The target is a putative thioredoxin disulfide isomerase from Psychroflexus: MKLTALIMFLCLGLTSFAQDWTYDIEEAKTQAKKNNKDILLLFSGSDWCAPCIKLDRQIWQSEQFKAHASEKLILVRADFPRRKSNKPSKAIQDKNNALAAEYNTSGYFPFVLLLNSEGEVLNKLGYKNISPNDYITAIYAK

The starting binder is a nanobody: QVQLQESGGGLVQAGGSLRLSCAASGNIDDLFNMGWYRQAPGKEREFVAAIILGVKTNYADSVKGRFTISRDNAKNTVYLQMNSLKPEDTAVYYCASLFGGYWGQGTQVTVSS

Predicted complex (target, then binder):
């Protein structure tokens, strides 16, 4: 009984909510308006871009970022994997290319943008080897 | 998989012109968004020009009005027409599949004063 209760407590304490990254910027704008949130737009190369992979491991998967994002942000990811097995559907690839044509015309990776609910750019940054809390501060700094 | 091969680099006098070519082959889905970057010795690689979705162009401020990117879809080749060249344009020029992470080997452009 006590060991089973401890395991249940540890499982509840270890369960973290999955991040809800969407590919749909228009849905994101709608949700951002409804919930009075900003949008974080990420351009990533998930299977070839070493600083993109570091950013994911160090920042996006941190409990500090997950807690902040669930409260303050709508998350949009435009991922451009290289391996055929990792490529999304044609429809998603087309949306990712359209996002790049609007927000990442210079082809930077990783590229992180803070947008308001109308899709206007408030800030942009790349990879930084800093703590999750410092990165969150940097997302909003000019 | 994508293969990119640049050509057309060389030595040119200031005020002259060069046309760079980038022959591309491979998965067409990785070839919609193409660009040119350059790197001078001791400097970071910098953006020069891009053609997005096969039609939309973007240029670095330092080359606007002098450089033109274009694409021949039948030949799957991207061009960079460089006019009114300056010594500060001296660099290795790289063709890239934007967002696919593919790069060519580079072609040297040297502009003498």
């Amino acid at each position: 009984m006590k060991l089973t209760a401890l395991i249940m407590f540890l499982c509840l304490g270890l369960t973290s909510f999955a991040q809800d990254w969407t590919y749909d910027i228009e849905e994101a704008k709608t949700q951002a308006k409804k919930n009075n949130k900003d949008i974080l737009l990420l351009f990533s190369g998930s299977d070839w871009c070493a600083p993109c992979i570091k950013l994911d491991r160090q920042i996006w998967q941190s409990e500090q970022f997950k807690a902040h994002a669930s409260e303050k942000l709508i998350l949009v990811r435009a991922d451009f994997p290289r391996r055929k097995s990792n490529k999304p559907s044609k429809a998603i690839q087309d949306k990712n290319n359209a996002l790049a044509a609007e927000y990442n015309t210079s082809g930077y990776f990783p590229f992180v943008l803070l947008l308001n609910s109308e899709g206007e750019v408030l800030n942009k940054l790349g990879y930084k080897n800093i703590s999750p809390n410092d990165y969150i501060t940097a997302i909003y700094a000019k | 998989q994508v293969q990119l091969q640049e050509s057309g680099g060389g030595l040119v006098q200031a005020g002259g012109s060069l046309r760079l070519s980038c022959a591309a082959s491979g998965n067409i889905d990785d070839l919609f968004n193409m660009g040119w970057y350059r790197q001078a010795p001791g400097k970071e690689r910098e953006f020069v020009a891009a053609i997005i979705l096969g039609v939309k162009t973007n240029y670095a401020d330092s080359v606007k009005g002098r450089f033109t990117i274009s694409r021949d879809n039948a030949k799957n080749t991207v061009y960079l027409q460089m006019n009114s060249l300056k010594p500060e344009d001296t660099a290795v020029y790289y063709c890239a599949s934007l967002f696919g992470g593919y790069w060519g080997q580079g072609t040297q452009v040297t502009v003498s004063s």

The site on the target combines a helical patch (N97, A100, A101) with loops carrying W48, F80, R82 and N104 through F109. Numbering runs sequentially along each chain, not by an antibody scheme. Swaps are always in the binder, and the residues they touch are the target's. All structures and binding effects here are predicted, not measured.

Q: D29 in CDR1 grazes target Q93, while L53 in CDR2 rests on N97 and A101. What does D29→Y/L53→S do?

A: Predicted binding is about the same, so the starting sequence remains the working design. Y29 lies against target K90 and Q93, while the smaller S53 hardly reaches the helix. A gain may offset a loss, or neither may matter much.

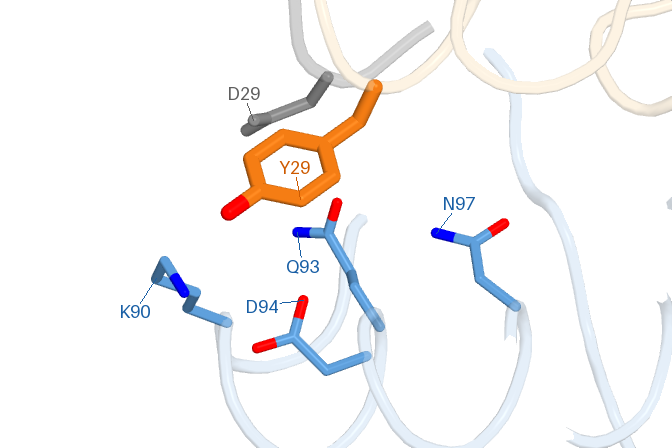
D29→Y beside target K90, Q93 and N97, with the old side chain gray, the new one orange and target residues blue. Only one of the repeated predictions is pictured each time, with dashes for its possible hydrogen bonds; the description keeps to bonds found in a majority of the models.

Q: In CDR3, L98 touches target G107, and F99 sits among F80, A100, G107 and F109. How does L98→P/F99→W fare?

A: Predicted binding is stronger, and this candidate becomes the working design. P98 still touches G107. W99 meets target F80, N97, A100, A101 and F109, although binder N33 loses its hydrogen bond to N97. The larger ring may fill this mostly nonpolar patch better, but proline could also contribute.

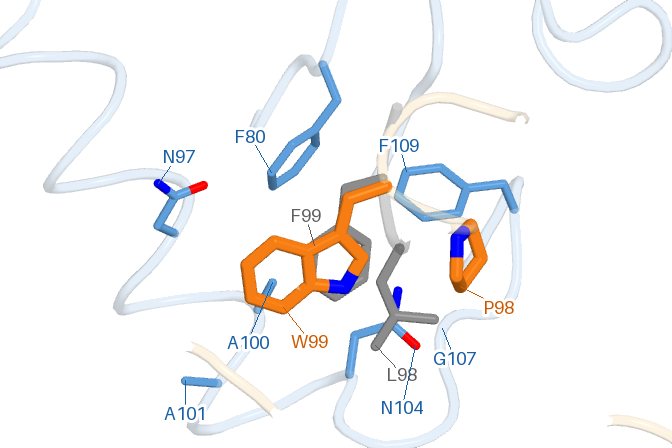
L98→P/F99→W among target F80, N97, A100, A101, G107 and F109.

Q: N58 hydrogen-bonds to target T105, P98 touches G107, and the backbone of G101 hydrogen-bonds to R82. What follows from N58→L/P98→T/G101→D?

A: The swaps are predicted to impair binding severely. No reliable bound arrangement emerges, so new contacts are unknown. Leucine cannot make asparagine's side-chain hydrogen bonds, and aspartate may strain a backbone shape suited to glycine.

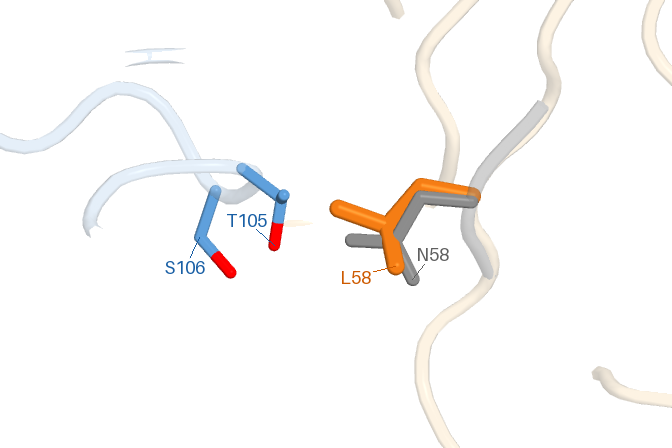
N58→L near target T105 and S106, overlaid on the earlier design's pose.

Q: With P98 against target G107, and both G101 and Y102 engaging R82, what happens with P98→V/G101→M/Y102→H?

A: Predicted binding is much weaker, and the binder's placement is uncertain. Changing neighboring partners of R82 together may unsettle this end of CDR3.

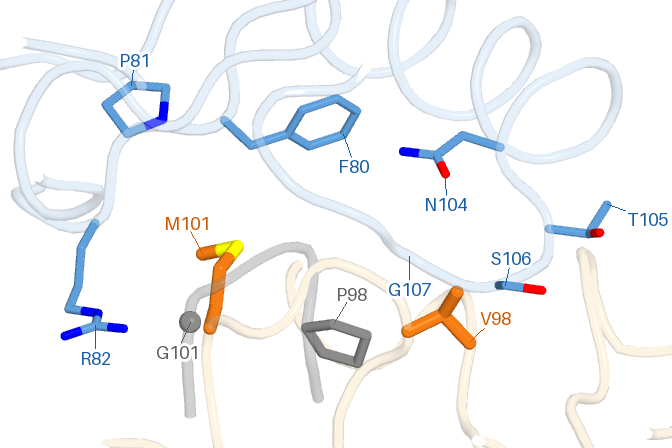
P98→V/G101→M with target F80, R82, S106 and G107.

Q: A50 brushes target T105, P98 meets G107, and G101 bonds to R82. What about A50→G/P98→L/G101→F?

A: This candidate has far weaker predicted binding and no dependable pose. Leucine was accommodated at 98 in the starting design, so suspicion falls more on the other swaps, especially the bulky ring replacing glycine.

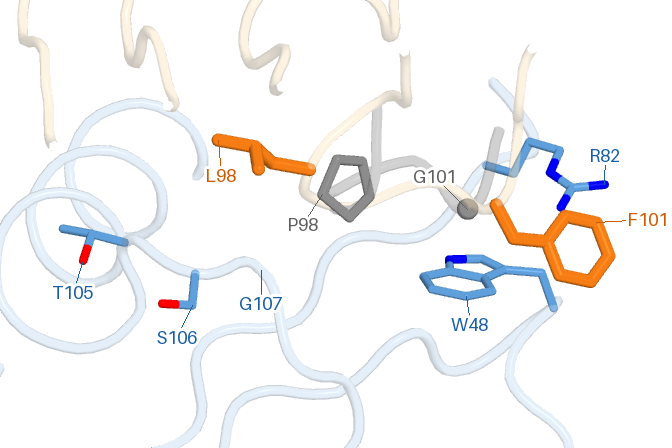
P98→L/G101→F near target W48, R82 and G107.

Q: G100 and G101 both offer backbone hydrogen bonds to target R82, and Y102 leans against it. How does G100→W/G101→I/Y102→S compare?

A: It is predicted to impair binding greatly, with no trustworthy contacts to inspect. Large side chains may prevent the turn that presents the backbone to R82, and serine lacks tyrosine's broad packing surface.

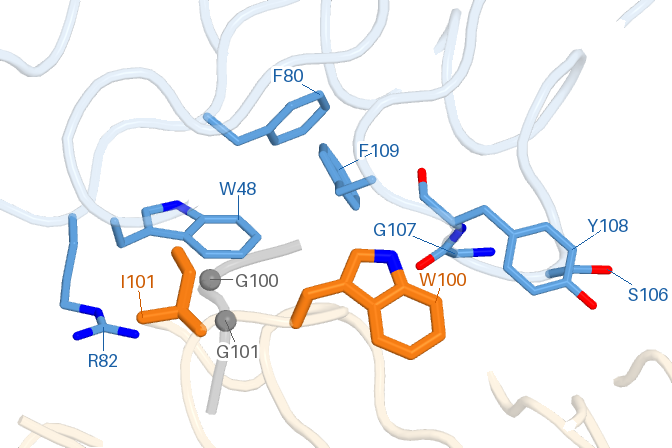
G100→W/G101→I on the earlier design's pose, near target W48, F80, R82 and F109.

Q: D30 forms a salt bridge with target K87, and I52 rests on A101 and T105. What comes of D30→E/I52→L?

A: Predicted binding is essentially unchanged, and neither swap is kept. E30 retains the salt bridge and also lies against K87, while L52 touches the same partners as isoleucine. Preserving charge and nonpolar character probably preserves their roles.

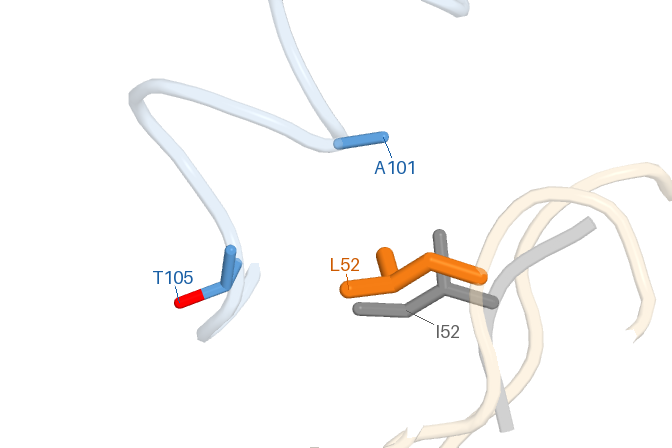
I52→L beside target A101 and T105.

Q: F32 lies against target N97, N58 bonds to T105, and G101 bonds to R82. What is the effect of F32→H/N58→T/G101→W?

A: Predicted binding is far weaker, and the complex cannot be modelled with confidence. Replacing G101 is a recurring suspect, though the shorter reach of threonine at 58 could matter too.

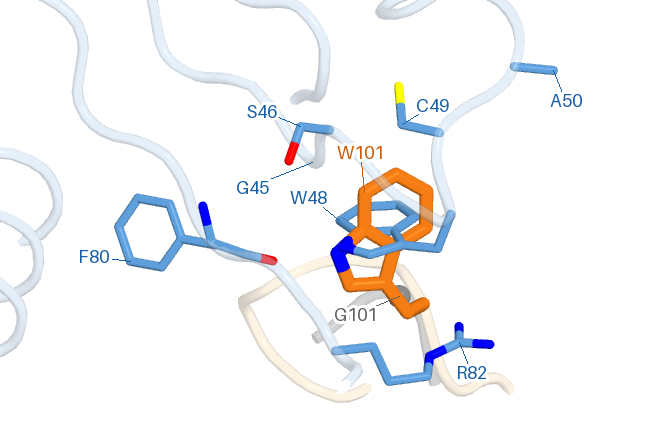
G101→W superimposed on the earlier design's pose, with target W48, F80 and R82.

Q: What if G100→F/G101→Q changes only the glycines whose backbones bond to target R82?

A: That pair is enough to make predicted binding much weaker, leaving the pose unresolved. The loop probably needs glycine's small size or backbone freedom at one or both positions.

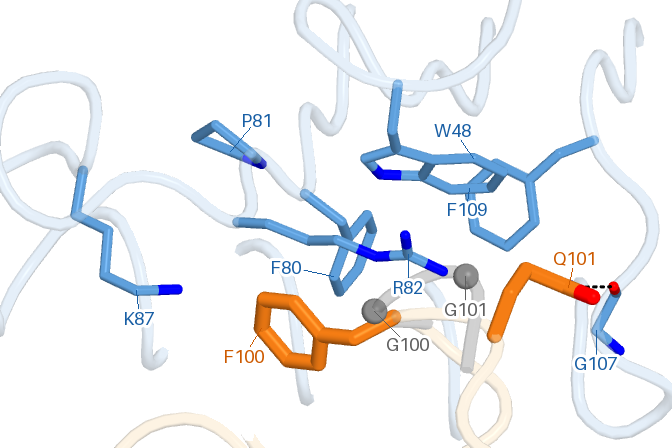
G100→F/G101→Q near target W48, F80, P81 and R82.

Q: L53 contacts target N97, and G101 bonds to R82. How does L53→A/G101→A turn out?

A: Predicted binding is weaker, so the working design stays. A53 has no lasting contact. The binder's new alanine at 101 touches target W48 instead of bonding to R82, while binder G100 loses its bond to R82 and P98 loses contact with G107. Even a methyl group may displace CDR3, although the swap at 53 cannot be excluded.

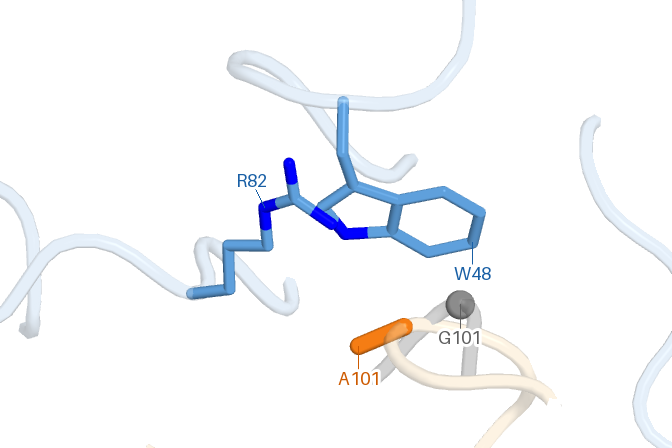
G101→A with target W48 and R82.

Q: F32 and L53 both rest against target N97, and P98 against G107. What does F32→T/L53→N/P98→L bring?

A: Predicted binding is much stronger, making this the working design. T32 has no stable contact, N53 only skims target A101, L98 touches G107, and binder G100 loses its bond to R82. These contacts do not explain the gain. Less bulk near the helix or a freer backbone at 98 might help W99 settle.

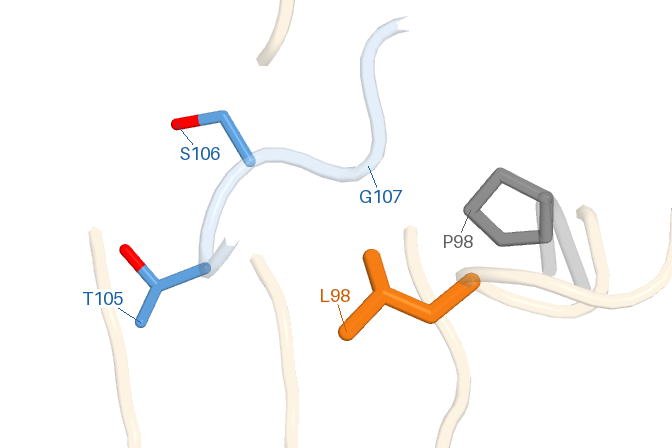
P98→L beside target T105, S106 and G107.

Q: W99 now contacts target F80, N97, A100, A101 and F109 and hydrogen-bonds to the backbone of N104. G100 grazes W48 and R82. Where does W99→M/G100→N lead?

A: Predicted binding holds about level, and the swaps are not carried forward. M99 touches target F80, A100, N104, G107 and F109. N100 hydrogen-bonds to the backbones of F80 and P81, and through its own backbone to R82. Binder T32, N33 and I52 gain helix contacts, while F47 loses target Y108. The added contacts may compensate for the missing tryptophan.

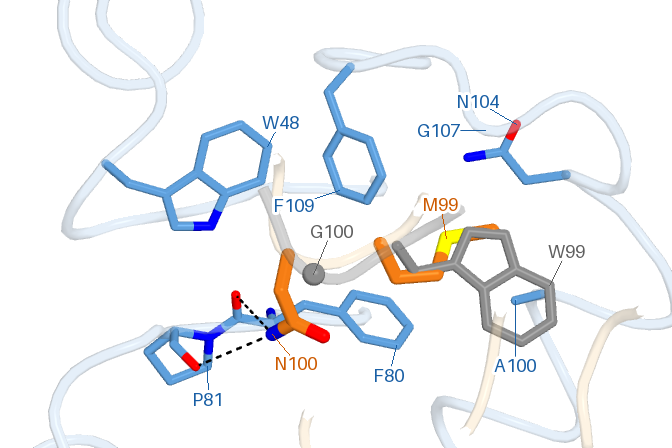
W99→M/G100→N among target F80, P81, A100, N104 and F109.

Q: T32 has no regular partner, L98 touches target G107, and W99 spans the nonpolar patch while bonding to N104. What results from T32→F/L98→P/W99→F?

A: A large weakening of binding is predicted. F32 meets target F80 and N97, P98 keeps G107, and binder G100 regains its bond to R82. However, F99 neither reaches N97 and A101 nor hydrogen-bonds to N104, and binder N58 loses its bond to the T105 backbone. Those losses may outweigh the gains, though no single swap can be blamed.

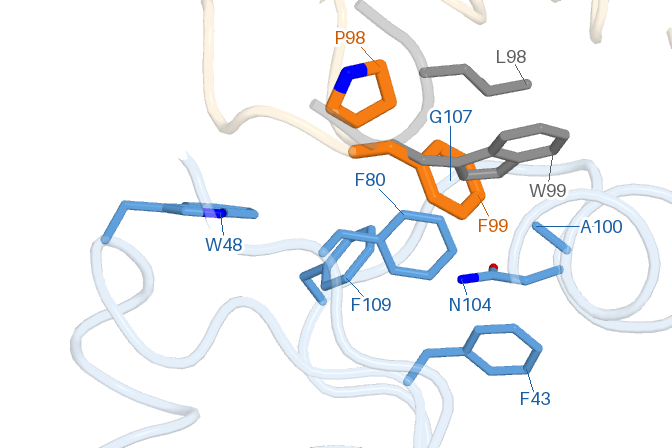
L98→P/W99→F with target F80, A100, N104, G107 and F109.

Q: Neither T32 nor N33 holds a consistent contact, while W99 lies between target F80, F109 and the helix. How does T32→F/N33→E/W99→F perform?

A: Predicted binding is much weaker, with no convincing placement on the target. Possible causes include the lost tryptophan hydrogen bond and the added bulk and charge in CDR1.

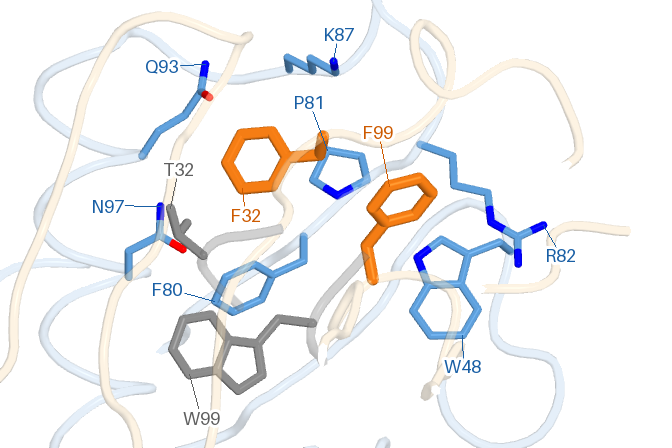
T32→F/W99→F near target W48, F80, R82 and N97.

Q: N33 lacks a steady partner, N53 skims target A101, and W99 covers the nonpolar patch. What happens with N33→E/N53→L/W99→F?

A: These swaps are predicted to impair binding sharply, and the contacts are uncertain. This candidate shares N33→E/W99→F with the previous one, which casts suspicion on that pair without separating its members.

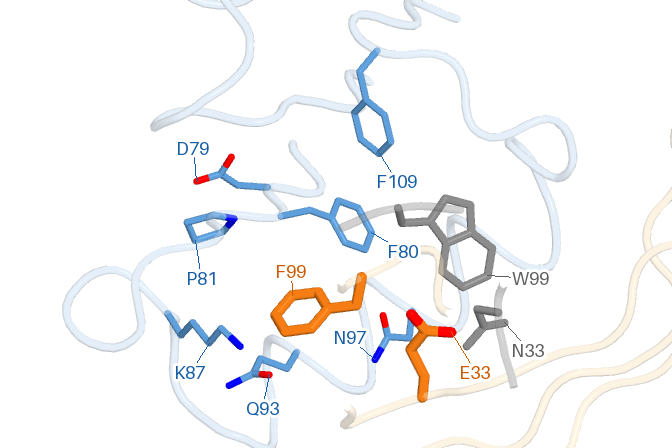
N33→E/W99→F near target F80, K87, N97 and F109.

The best design overall carries F32→T/L53→N/F99→W relative to the start, with much stronger predicted binding and a confidently modelled interface: QVQLQESGGGLVQAGGSLRLSCAASGNIDDLTNMGWYRQAPGKEREFVAAIINGVKTNYADSVKGRFTISRDNAKNTVYLQMNSLKPEDTAVYYCASLWGGYWGQGTQVTVSS

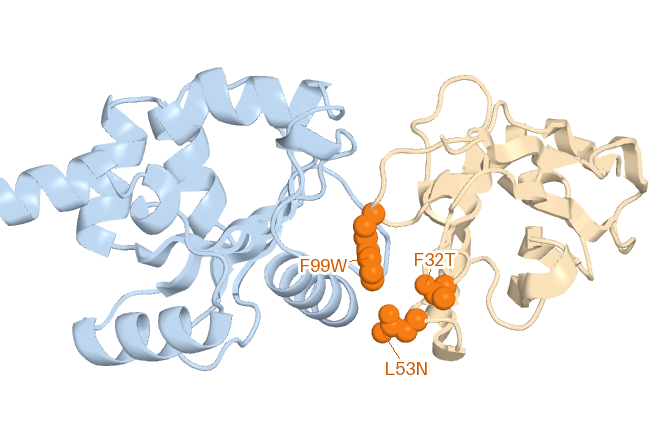
The final complex, with the target pale blue, the binder pale orange and side chains that differ from the start as orange spheres.

For this target, the predictions favor a large nonpolar side chain at binder position 99, particularly tryptophan, which spans target F80, F109 and the helix and bonds to the N104 backbone. Methionine is comparable when paired with asparagine at 100. Nearby, the favored design places L98 on target G107, with the G101 backbone and the Y102 ring holding R82.

Around that core, nonpolar binder I52 covers target A101 and T105, and polar N58 hydrogen-bonds to T105 and S106. Framework Y37 bonds to the S106 backbone and F47 rests on S106 and Y108, though neither aromatic is varied here. Polar residues at binder 32 and 53 are favored in combination with L98.

The predictions argue most consistently against replacing binder G101: every candidate that does so has weaker predicted binding, although each carries other swaps. They also disfavor combinations that put a bulky ring at 100, glutamate at 33, or phenylalanine back at 99.